Reshaping an antibody interface with thioredoxin 2

Our target was thioredoxin 2 from Pasteurellaceae, and the chain shown here may be just one domain of that protein. The site lay where several strands met neighbouring helices and loops, presenting a mixture of hydrophobic and polar side chains.

The target sequence was: MTDFPYIRDLNEHNLNEILQLSQASPLVITFYAPSHADSVAFVKTLEDYANQYQGQFVLAKVDCEKEQMVAAQFLIQALPTTYLFKEGQALDAFQGALEQATLQQRLSVILPKEEEIKFNQALDLLQVENYEQALPLLKEAWELSNQKIAILPCSMRKLISP

The starting binder was an antibody Fv with this sequence: VH: EVQLVESGGGLVQPGGSLRLSCVASGFNPLLFTMNWVRQAPGKGLEWLSYISQNGSRTYYADSVKGRFTISRDNAKNSMYLQMNSLRAEDTAVYYCVRIGPPMEGEDASDISISWGQGTLVTVSS VL: DIVMTQSPLSLPVTPGEPASISCRSSQSLLSNGYNFLDWYLQKPGQSPQLLIYLASNRASGVPDRFSGSGSGTDFTLKISRVEAEDVGVYYCMQHLNLLTFGQGTRLEIK

Predicted starting complex, target first:
């Protein structure tokens, strides 16, 4: 297991490393400028979402006043501009700040489903043998998936069955 | 400025081989899938091949499967089409086409999709 | 494979009159709030040029007499007043799953 800070400053030196993170974790790249107040406000909104989701996606921030080459590579024509990645694919992109309800809907394309989140939390607890806290999460994940989590080992399925 | 430039076309005999190149500039290659599309003289547009952003997935039209191989080198921002066992029916203008994430908005068309200018391949005795 | 069907395949038009081209897909092209359907014009001797992307968005530099509409499986390109420079072959293309083109509609001045 590799610990990453899930809020990153993106520059020309780490660009490809950060893009490759989208193979394992959803990635949000947002372009802003310190002199553009609306883009700064939107970055803060995205930071709040990244913290709310506790690293279930990586937020990469690009300061276009410092990183003009990166902004050019992403064809930035307006601020803010945001790209959404999952499994190595750019699935969506948008210009401008979005209100919370619209932003949540757009992010849902790349975010893990609730049952996947609970399953991953349970796996982390199982790695440290905390079965007492892992079991409720496994049961919640199984119920939310309508009992379709087929990747559980058979011994673990016995643990979460009534 | 976004640019896609095909090269490597020319005259080749039936049964021969040719390698097309598409050199891109003005964008990060990991944003885009790349495709080859051709148009035979007097005919419509025909999709030939696809390669994913990191090169891990490839697909081919039945008309070229087994004879053509798509590849990309993201360090050079380049895509290639290796064409083997060429036939007269492969005579066409060949285009590279990049496809990015969907984006609506003012002047967002270049982010979504763009085409090169084309390179002519002639297969003739 | 997603099959794209254009109609008409030949469209003679009097200058100044409207024109309309239909494109139908074998599967819905609507995904995640987008219709993955573009329109192209290929003028004689030229490569295809983008007119409309994502069903209804005009590409940069395209005159406002061109408009696209439709959703799901049925799409329409309209030219409100045809000009001589609009002569060429019009293609629809889907890019939801790989790429597939319509057969083309040849627009000619009669």
């Amino acid at each position: 297991m590799t610990d990453f800070p899930y809020i990153r400053d993106l520059n020309e030196h780490n660009l490809n490393e950060i893009l490759q993170l989208s193979q394992a974790s959803p990635l949000v790249i947002t372009f802003y400028a310190p002199s553009h107040a609306d883009s700064v406000a939107f970055v803060k909104t995205l930071e709040d979402y990244a913290n709310q989701y506790q690293g279930q996606f990586v937020l990469a921030k690009v300061d276009c006043e410092k990183e003009q080459m990166v902004a050019a590579q992403f064809l930035i024509q307006a601020l803010p501009t945001t790209y959404l990645f999952k499994e190595g694919q750019a699935l969506d992109a948008f210009q401008g700040a979005l209100e919370q309800a619209t932003l949540q809907q757009r992010l849902s394309v790349i975010l893990p489903k609730e049952e996947e989140i609970k399953f991953n939390q349970a796996l982390d607890l199982l790695q440290v043998e905390n079965y007492e806290q892992a079991l409720p999460l496994l049961k919640e994940a199984w119920e939310l998936s309508n009992q379709k989590i087929a990747i559980l080992p058979c011994s673990m399925r016995k643990l979460i069955s009534p | 400025e976004v640019q896609l430039v095909e090269s490597g076309g020319g005259l080749v005999q039936p049964g021969g081989s040719l390698r097309l190149s598409c050199v891109a500039s003005g964008f990060n290659p990991l944003l885009f899938t790349m495709n080859w599309v051709r148009q035979a003289p007097g005919k419509g547009l025909e999709w030939l091949s696809y390669i994913s952003q990191n090169g891990s997935r490839t697909y081919y039209a039945d008309s070229v499967k087994g004879r053509f191989t798509i590849s990309r080198d993201n360090a050079k921002n380049s895509m290639y089409l290796q064409m083997n066992s060429l036939r007269a029916e492969d005579t066409a203008v060949y285009y590279c086409v990049r496809i990015g994430p969907p984006m609506e908005g003012e002047d967002a068309s270049d982010i979504s999709i763009s085409w090169g200018q084309g390179t002519l391949v002639t297969v003739s005795s | 494979d997603i099959v794209m069907t254009q109609s008409p395949l030949s469209l003679p038009v009097t200058p100044g009159e409207p024109a309309s081209i239909s494109c139908r897909s074998s599967q819905s092209l609507l995904s995640n709030g987008y219709n993955f359907l573009d329109w192209y014009l290929q003028k004689p001797g030229q490569s295809p040029q983008l007119l409309i992307y994502l069903a209804s968005n005009r590409a940069s530099g395209v005159p406002d007499r061109f408009s696209g509409s439709g959703s799901g499986t049925d799409f329409t390109l309209k030219i409100s007043r045809v000009e001589a420079e609009d002569v060429g072959v019009y293609y629809c293309m889907q890019h939801l799953n790989l790429l597939t083109f319509g057969q083309g509609t040849r627009l000619e001045i009669k």

Residues of its heavy and light chains carry the prefixes H: and L:, and those without a prefix belong to the target. Numbering runs sequentially along each chain. Every structure was computed, and every effect on binding was judged from a model of the interface, with nothing measured.

At the outset, CDR-H1 lay against L19, Q73, F74, L75, Y83 and F85. CDR-H3 followed the strand from A90 to Q95, CDR-H2 touched Q89, and CDR-L1 reached D92, R106 and V109. This was our first baseline, meaning the best design so far, on which each new swap was made and against which it was judged.

We began with H:N54->D in CDR-H2, and predicted binding was far weaker. The asparagine had only grazed Q23, yet with aspartate the model could no longer place the antibody with confidence. The two side chains are almost the same size, but aspartate brings a negative charge and cannot donate a hydrogen bond. Perhaps that charge was poorly accommodated here, though there was no reliable structure to check. We kept the asparagine.

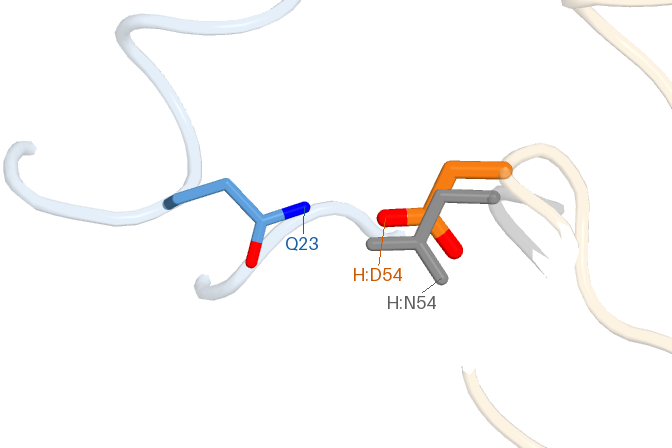
H:N54->D near Q23, with the variant laid onto the earlier design's pose, the old side chain in gray, the new one in orange and the target in blue. Throughout, dashed lines are the polar contacts of just the one model drawn; the text goes by what most predictions agree on, which may be fewer bonds.

The swap L:F36->Y, in CDR-L1, was predicted to be harmless. The phenylalanine had made no consistent contact with the target, and the tyrosine, longer by a hydroxyl group, just brushed L91. So faint a touch apparently added little, and the baseline stood.

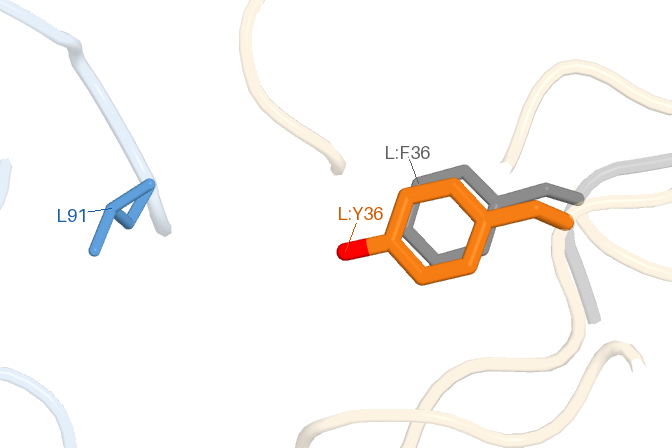
L:F36->Y, shown with the target's L91.

With H:S112->N in CDR-H3, we had a better predicted binder. Neither the serine nor the asparagine held a steady contact with the target, so the contacts did not explain the gain. An effect on the shape of the loop was possible, but only a guess. This design became the baseline.

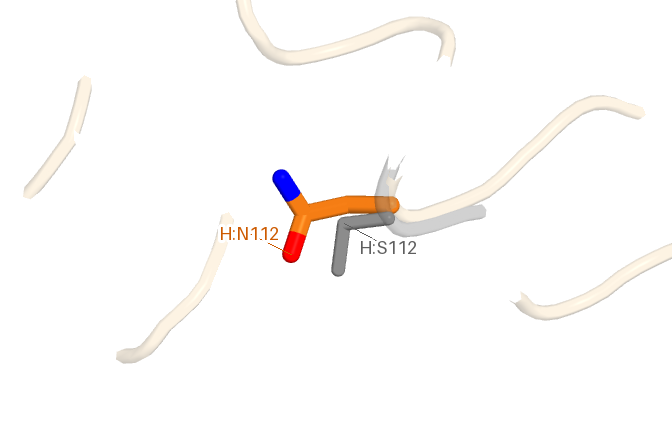
H:S112->N, with no target residue close enough to be drawn.

In CDR-H1, H:N28->H left predicted binding about the same. The asparagine had rested against Q73 and hydrogen bonded to it, including through a link between the two backbones. Histidine preserved the backbone link and further hydrogen bonding to Q73, while its ring reached L15 and L19 and formed a hydrogen bond with N16. It seemed a workable polar substitute, but the wider reach brought no clear benefit, and the asparagine stayed.

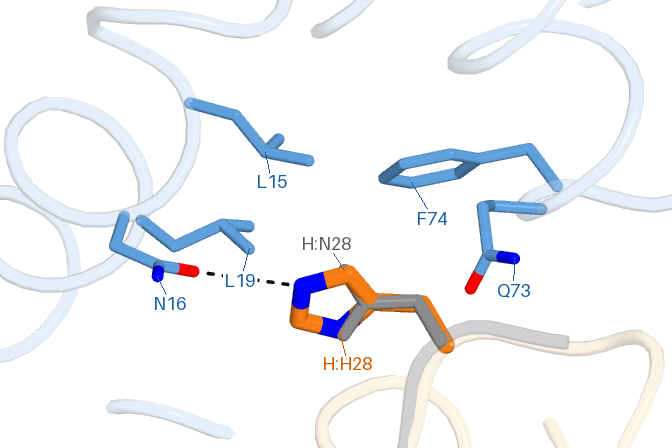
H:N28->H among L15, N16, L19, Q73 and F74.

Next came H:I111->T in CDR-H3, which made no real difference to predicted binding. In the baseline, the isoleucine lay against both L75 and Y83. The smaller, more polar threonine held on to Y83 but let go of L75, while elsewhere in the loop H:D107 came to rest on Q77. That new contact may have offset the loss, or the contact with L75 may have mattered little. The swap was not carried forward.

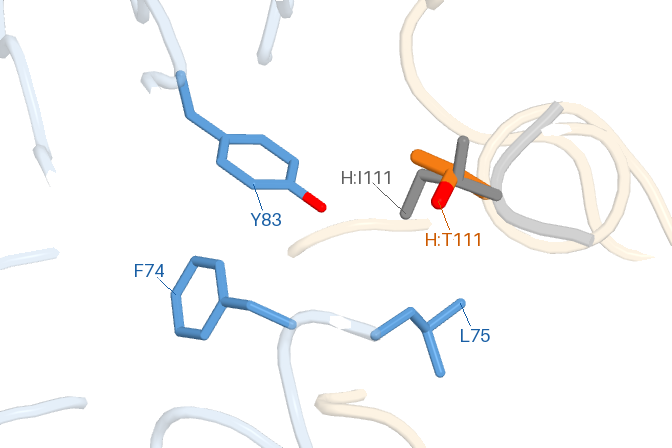
H:I111->T beside F74, L75 and Y83.

Over in CDR-L3, L:L98->G gave a design with much the same predicted binding. Glycine removes the side chain altogether and allows the backbone more freedom, but neither residue made a lasting contact with the target. The interface apparently did not depend on this leucine, and the baseline was unchanged.

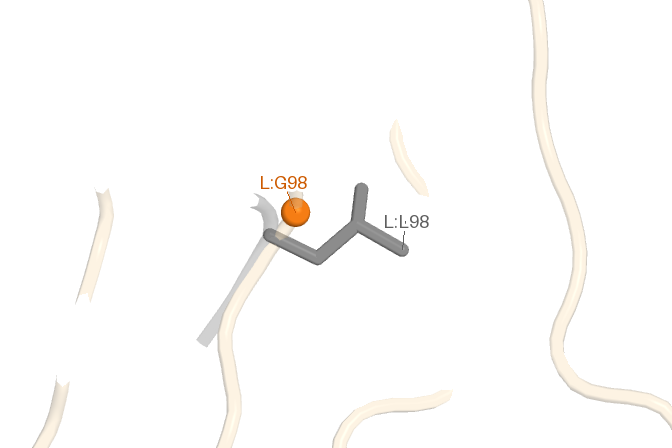
L:L98->G, with no target residue within drawing range.

In the same loop, L:L96->V was predicted to be harmless. This traded one hydrophobic side chain for a shorter one, at a position that had no stable target contact before or after. There was presumably little at the interface to gain or lose, and we retained the leucine.

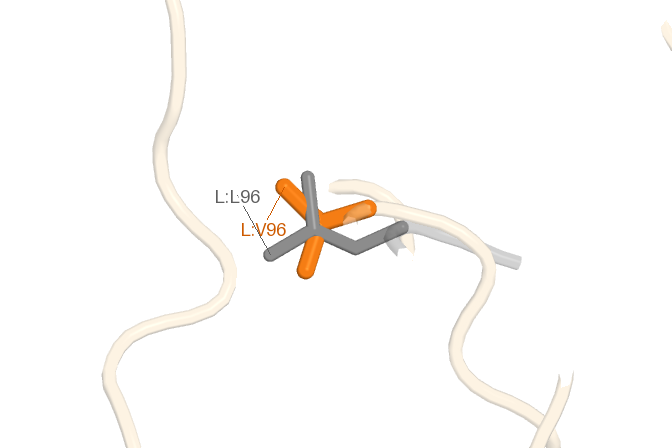
L:L96->V, with no target residue near enough to appear.

Back in CDR-H1, H:F27->L was predicted to be helpful. The phenylalanine had leaned on L75, whereas the leucine touched both L75 and Q73. Leucine is still hydrophobic but is smaller than the flat aromatic ring, and it may have fitted more closely against this stretch of the target. It joined H:N112 in the new baseline.

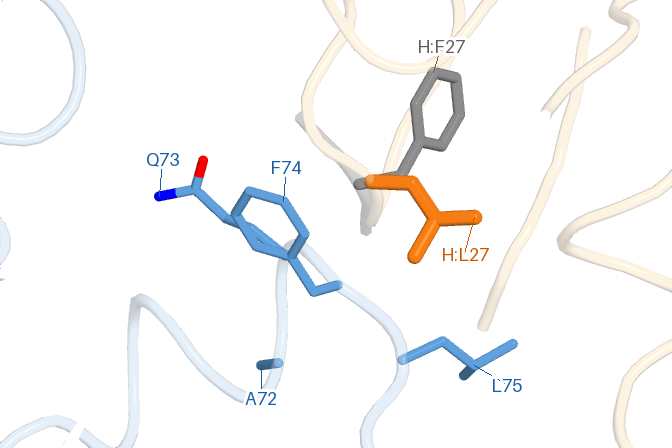
H:F27->L alongside A72, Q73, F74 and L75.

The design with H:P102->M in CDR-H3 was a much poorer predicted binder. The proline had sat against L91 and D92, with its backbone hydrogen bonded to that of A93. Methionine only skimmed D92 and A93, and the backbone bond was gone. The damage spread, too: L:Y34 lost its hydrogen bond and its packing with D92, and H:L27 lost touch with Q73. Proline's ring restricts the backbone, so it probably held the loop in a shape that could pair with the target strand and helped seat the rest of the antibody. The proline remained.

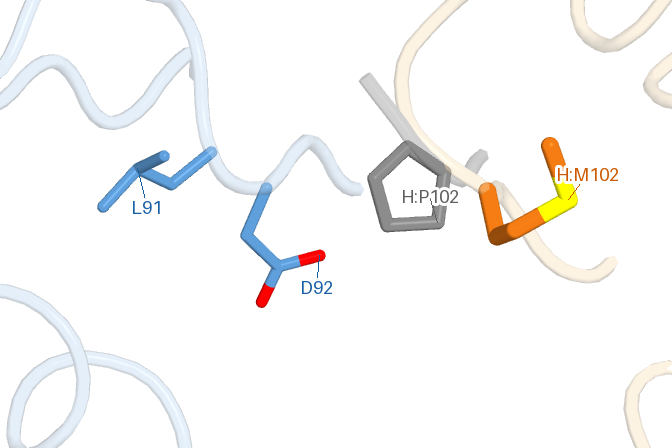
H:P102->M next to L91 and D92.

When we tried H:N28->W in CDR-H1, predicted binding was weaker. Tryptophan kept the asparagine's backbone link and packing with Q73 and spread onto L15 and L19, but the other hydrogen bonding to Q73 disappeared. Histidine had reached those same leucines without a penalty, while keeping more hydrogen bonds. The comparison suggested that extra hydrophobic contact could not replace polar interactions here, although tryptophan's bulk may also have counted against it. We stayed with asparagine.

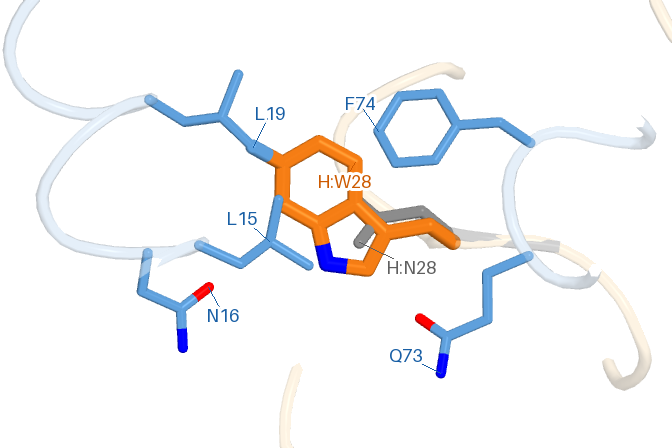
H:N28->W surrounded by L15, N16, L19, Q73 and F74.

The CDR-H3 swap H:M103->I moved predicted binding neither clearly up nor down. Methionine had stretched across Y83, A93 and Q95, while the shorter, branched isoleucine settled on A93 and F94. Either hydrophobic side chain seemed able to cover this part of the strand, with A93 as the shared partner. The baseline kept its methionine.

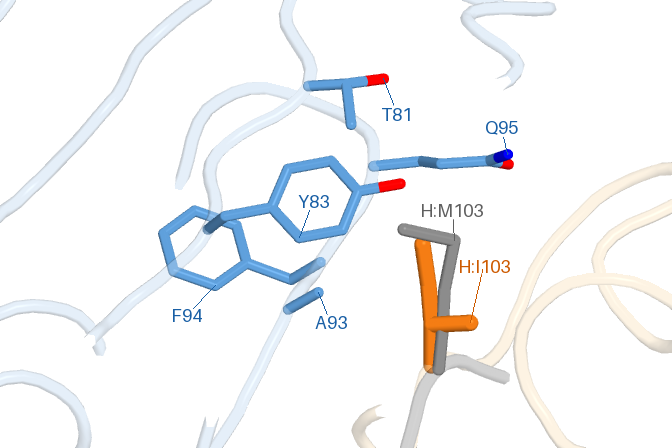
H:M103->I with T81, Y83, A93, F94 and Q95.

For H:G26->Y in CDR-H1, predicted binding was essentially unchanged. The glycine had been in marginal contact with A72 and Q73, and the tyrosine, for all its size, only glanced off Q73. The position seemed to have room for a ring but little for it to lie against, and the swap was set aside.

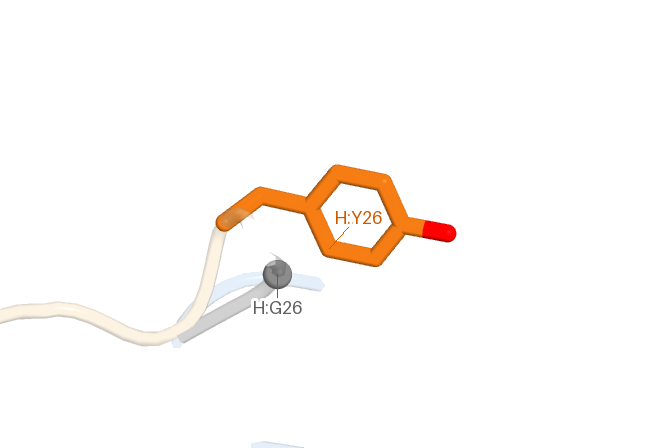
H:G26->Y, with no target residue close enough to be shown.

With H:N54->Y in CDR-H2, predicted binding was stronger. Where asparagine had hardly reached Q23, tyrosine lay against Q20, Q23 and G88 and made a hydrogen bond to the backbone of L19. A tyrosine offers a broad ring for packing and a hydroxyl at its tip, which probably let it span the gap to the helix. Together with the aspartate result, this suggested a spot suited to a long, neutral side chain and unsuited to a short, charged one. We took this design as the baseline.

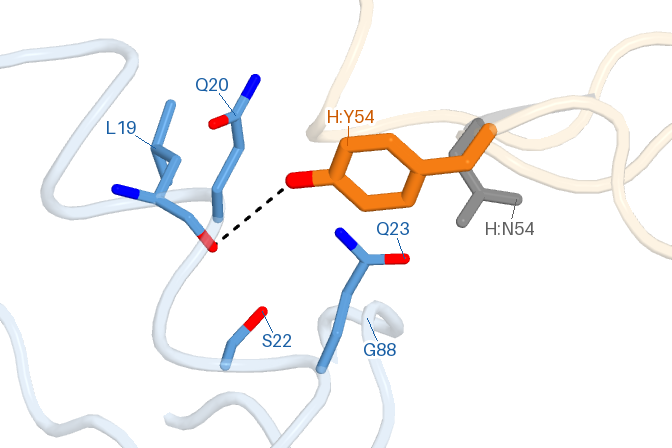
H:N54->Y with L19, Q20, S22, Q23 and G88.

Then came H:L31->W in CDR-H1, a swap predicted to be very harmful. The leucine had nestled among the aromatic side chains of F74, Y83 and F85, and with tryptophan no trustworthy arrangement of the complex emerged. The likeliest reading was that this hydrophobic pocket suited a leucine but had no room for a double ring. The baseline held.

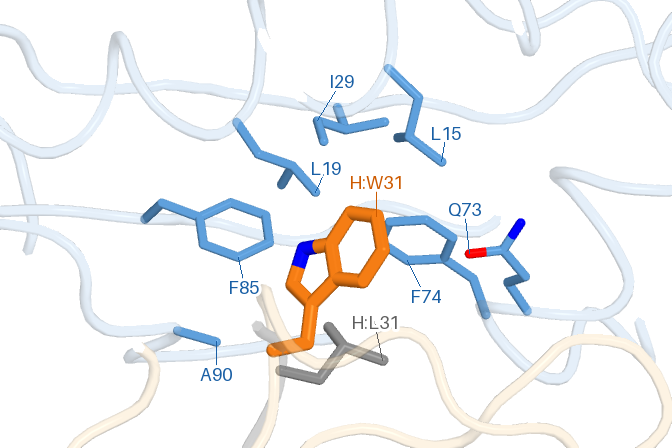
H:L31->W, with the variant laid onto the earlier design's pose, among L15, L19, I29, Q73, F74, F85 and A90.

The best design overall therefore carried H:S112->N, H:F27->L and H:N54->Y, with the light chain unchanged. It was a far better predicted binder than the starting antibody, and its interface was modelled with confidence.

Its sequence was: VH: EVQLVESGGGLVQPGGSLRLSCVASGLNPLLFTMNWVRQAPGKGLEWLSYISQYGSRTYYADSVKGRFTISRDNAKNSMYLQMNSLRAEDTAVYYCVRIGPPMEGEDASDINISWGQGTLVTVSS VL: DIVMTQSPLSLPVTPGEPASISCRSSQSLLSNGYNFLDWYLQKPGQSPQLLIYLASNRASGVPDRFSGSGSGTDFTLKISRVEAEDVGVYYCMQHLNLLTFGQGTRLEIK

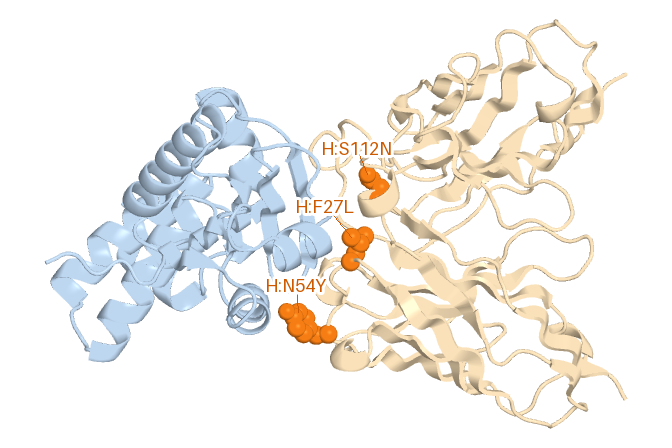
The whole final complex, with the target in pale blue, the binder in pale orange and the side chains that differ from the start as orange spheres.

So what did this target want from a binder? The predictions favored a moderately sized hydrophobic side chain at H:L31, in the pocket of F74, Y83 and F85, and leucine over phenylalanine at H:L27, against Q73 and L75. They favored a polar residue, asparagine or histidine, at H:N28 to hydrogen bond with Q73, and a neutral ring with a hydroxyl at H:Y54 to reach the helix around L19 and Q23. Along the strand, they favored proline at H:P102, pairing backbones with A93, while H:M103 could be either methionine or isoleucine. H:P101 on that strand and L:Y34, hydrogen bonded to D92 and R106, also supported the modelled interface, though neither was varied. H:N112 was preferred to serine for reasons the contacts did not reveal.

Swaps at the fringe or away from the target mostly left predicted binding alone. The things to avoid, by these predictions, were aspartate in place of H:Y54, a bulky tryptophan in place of H:N28 or H:L31, and trading the rigid H:P102 for a flexible residue such as methionine.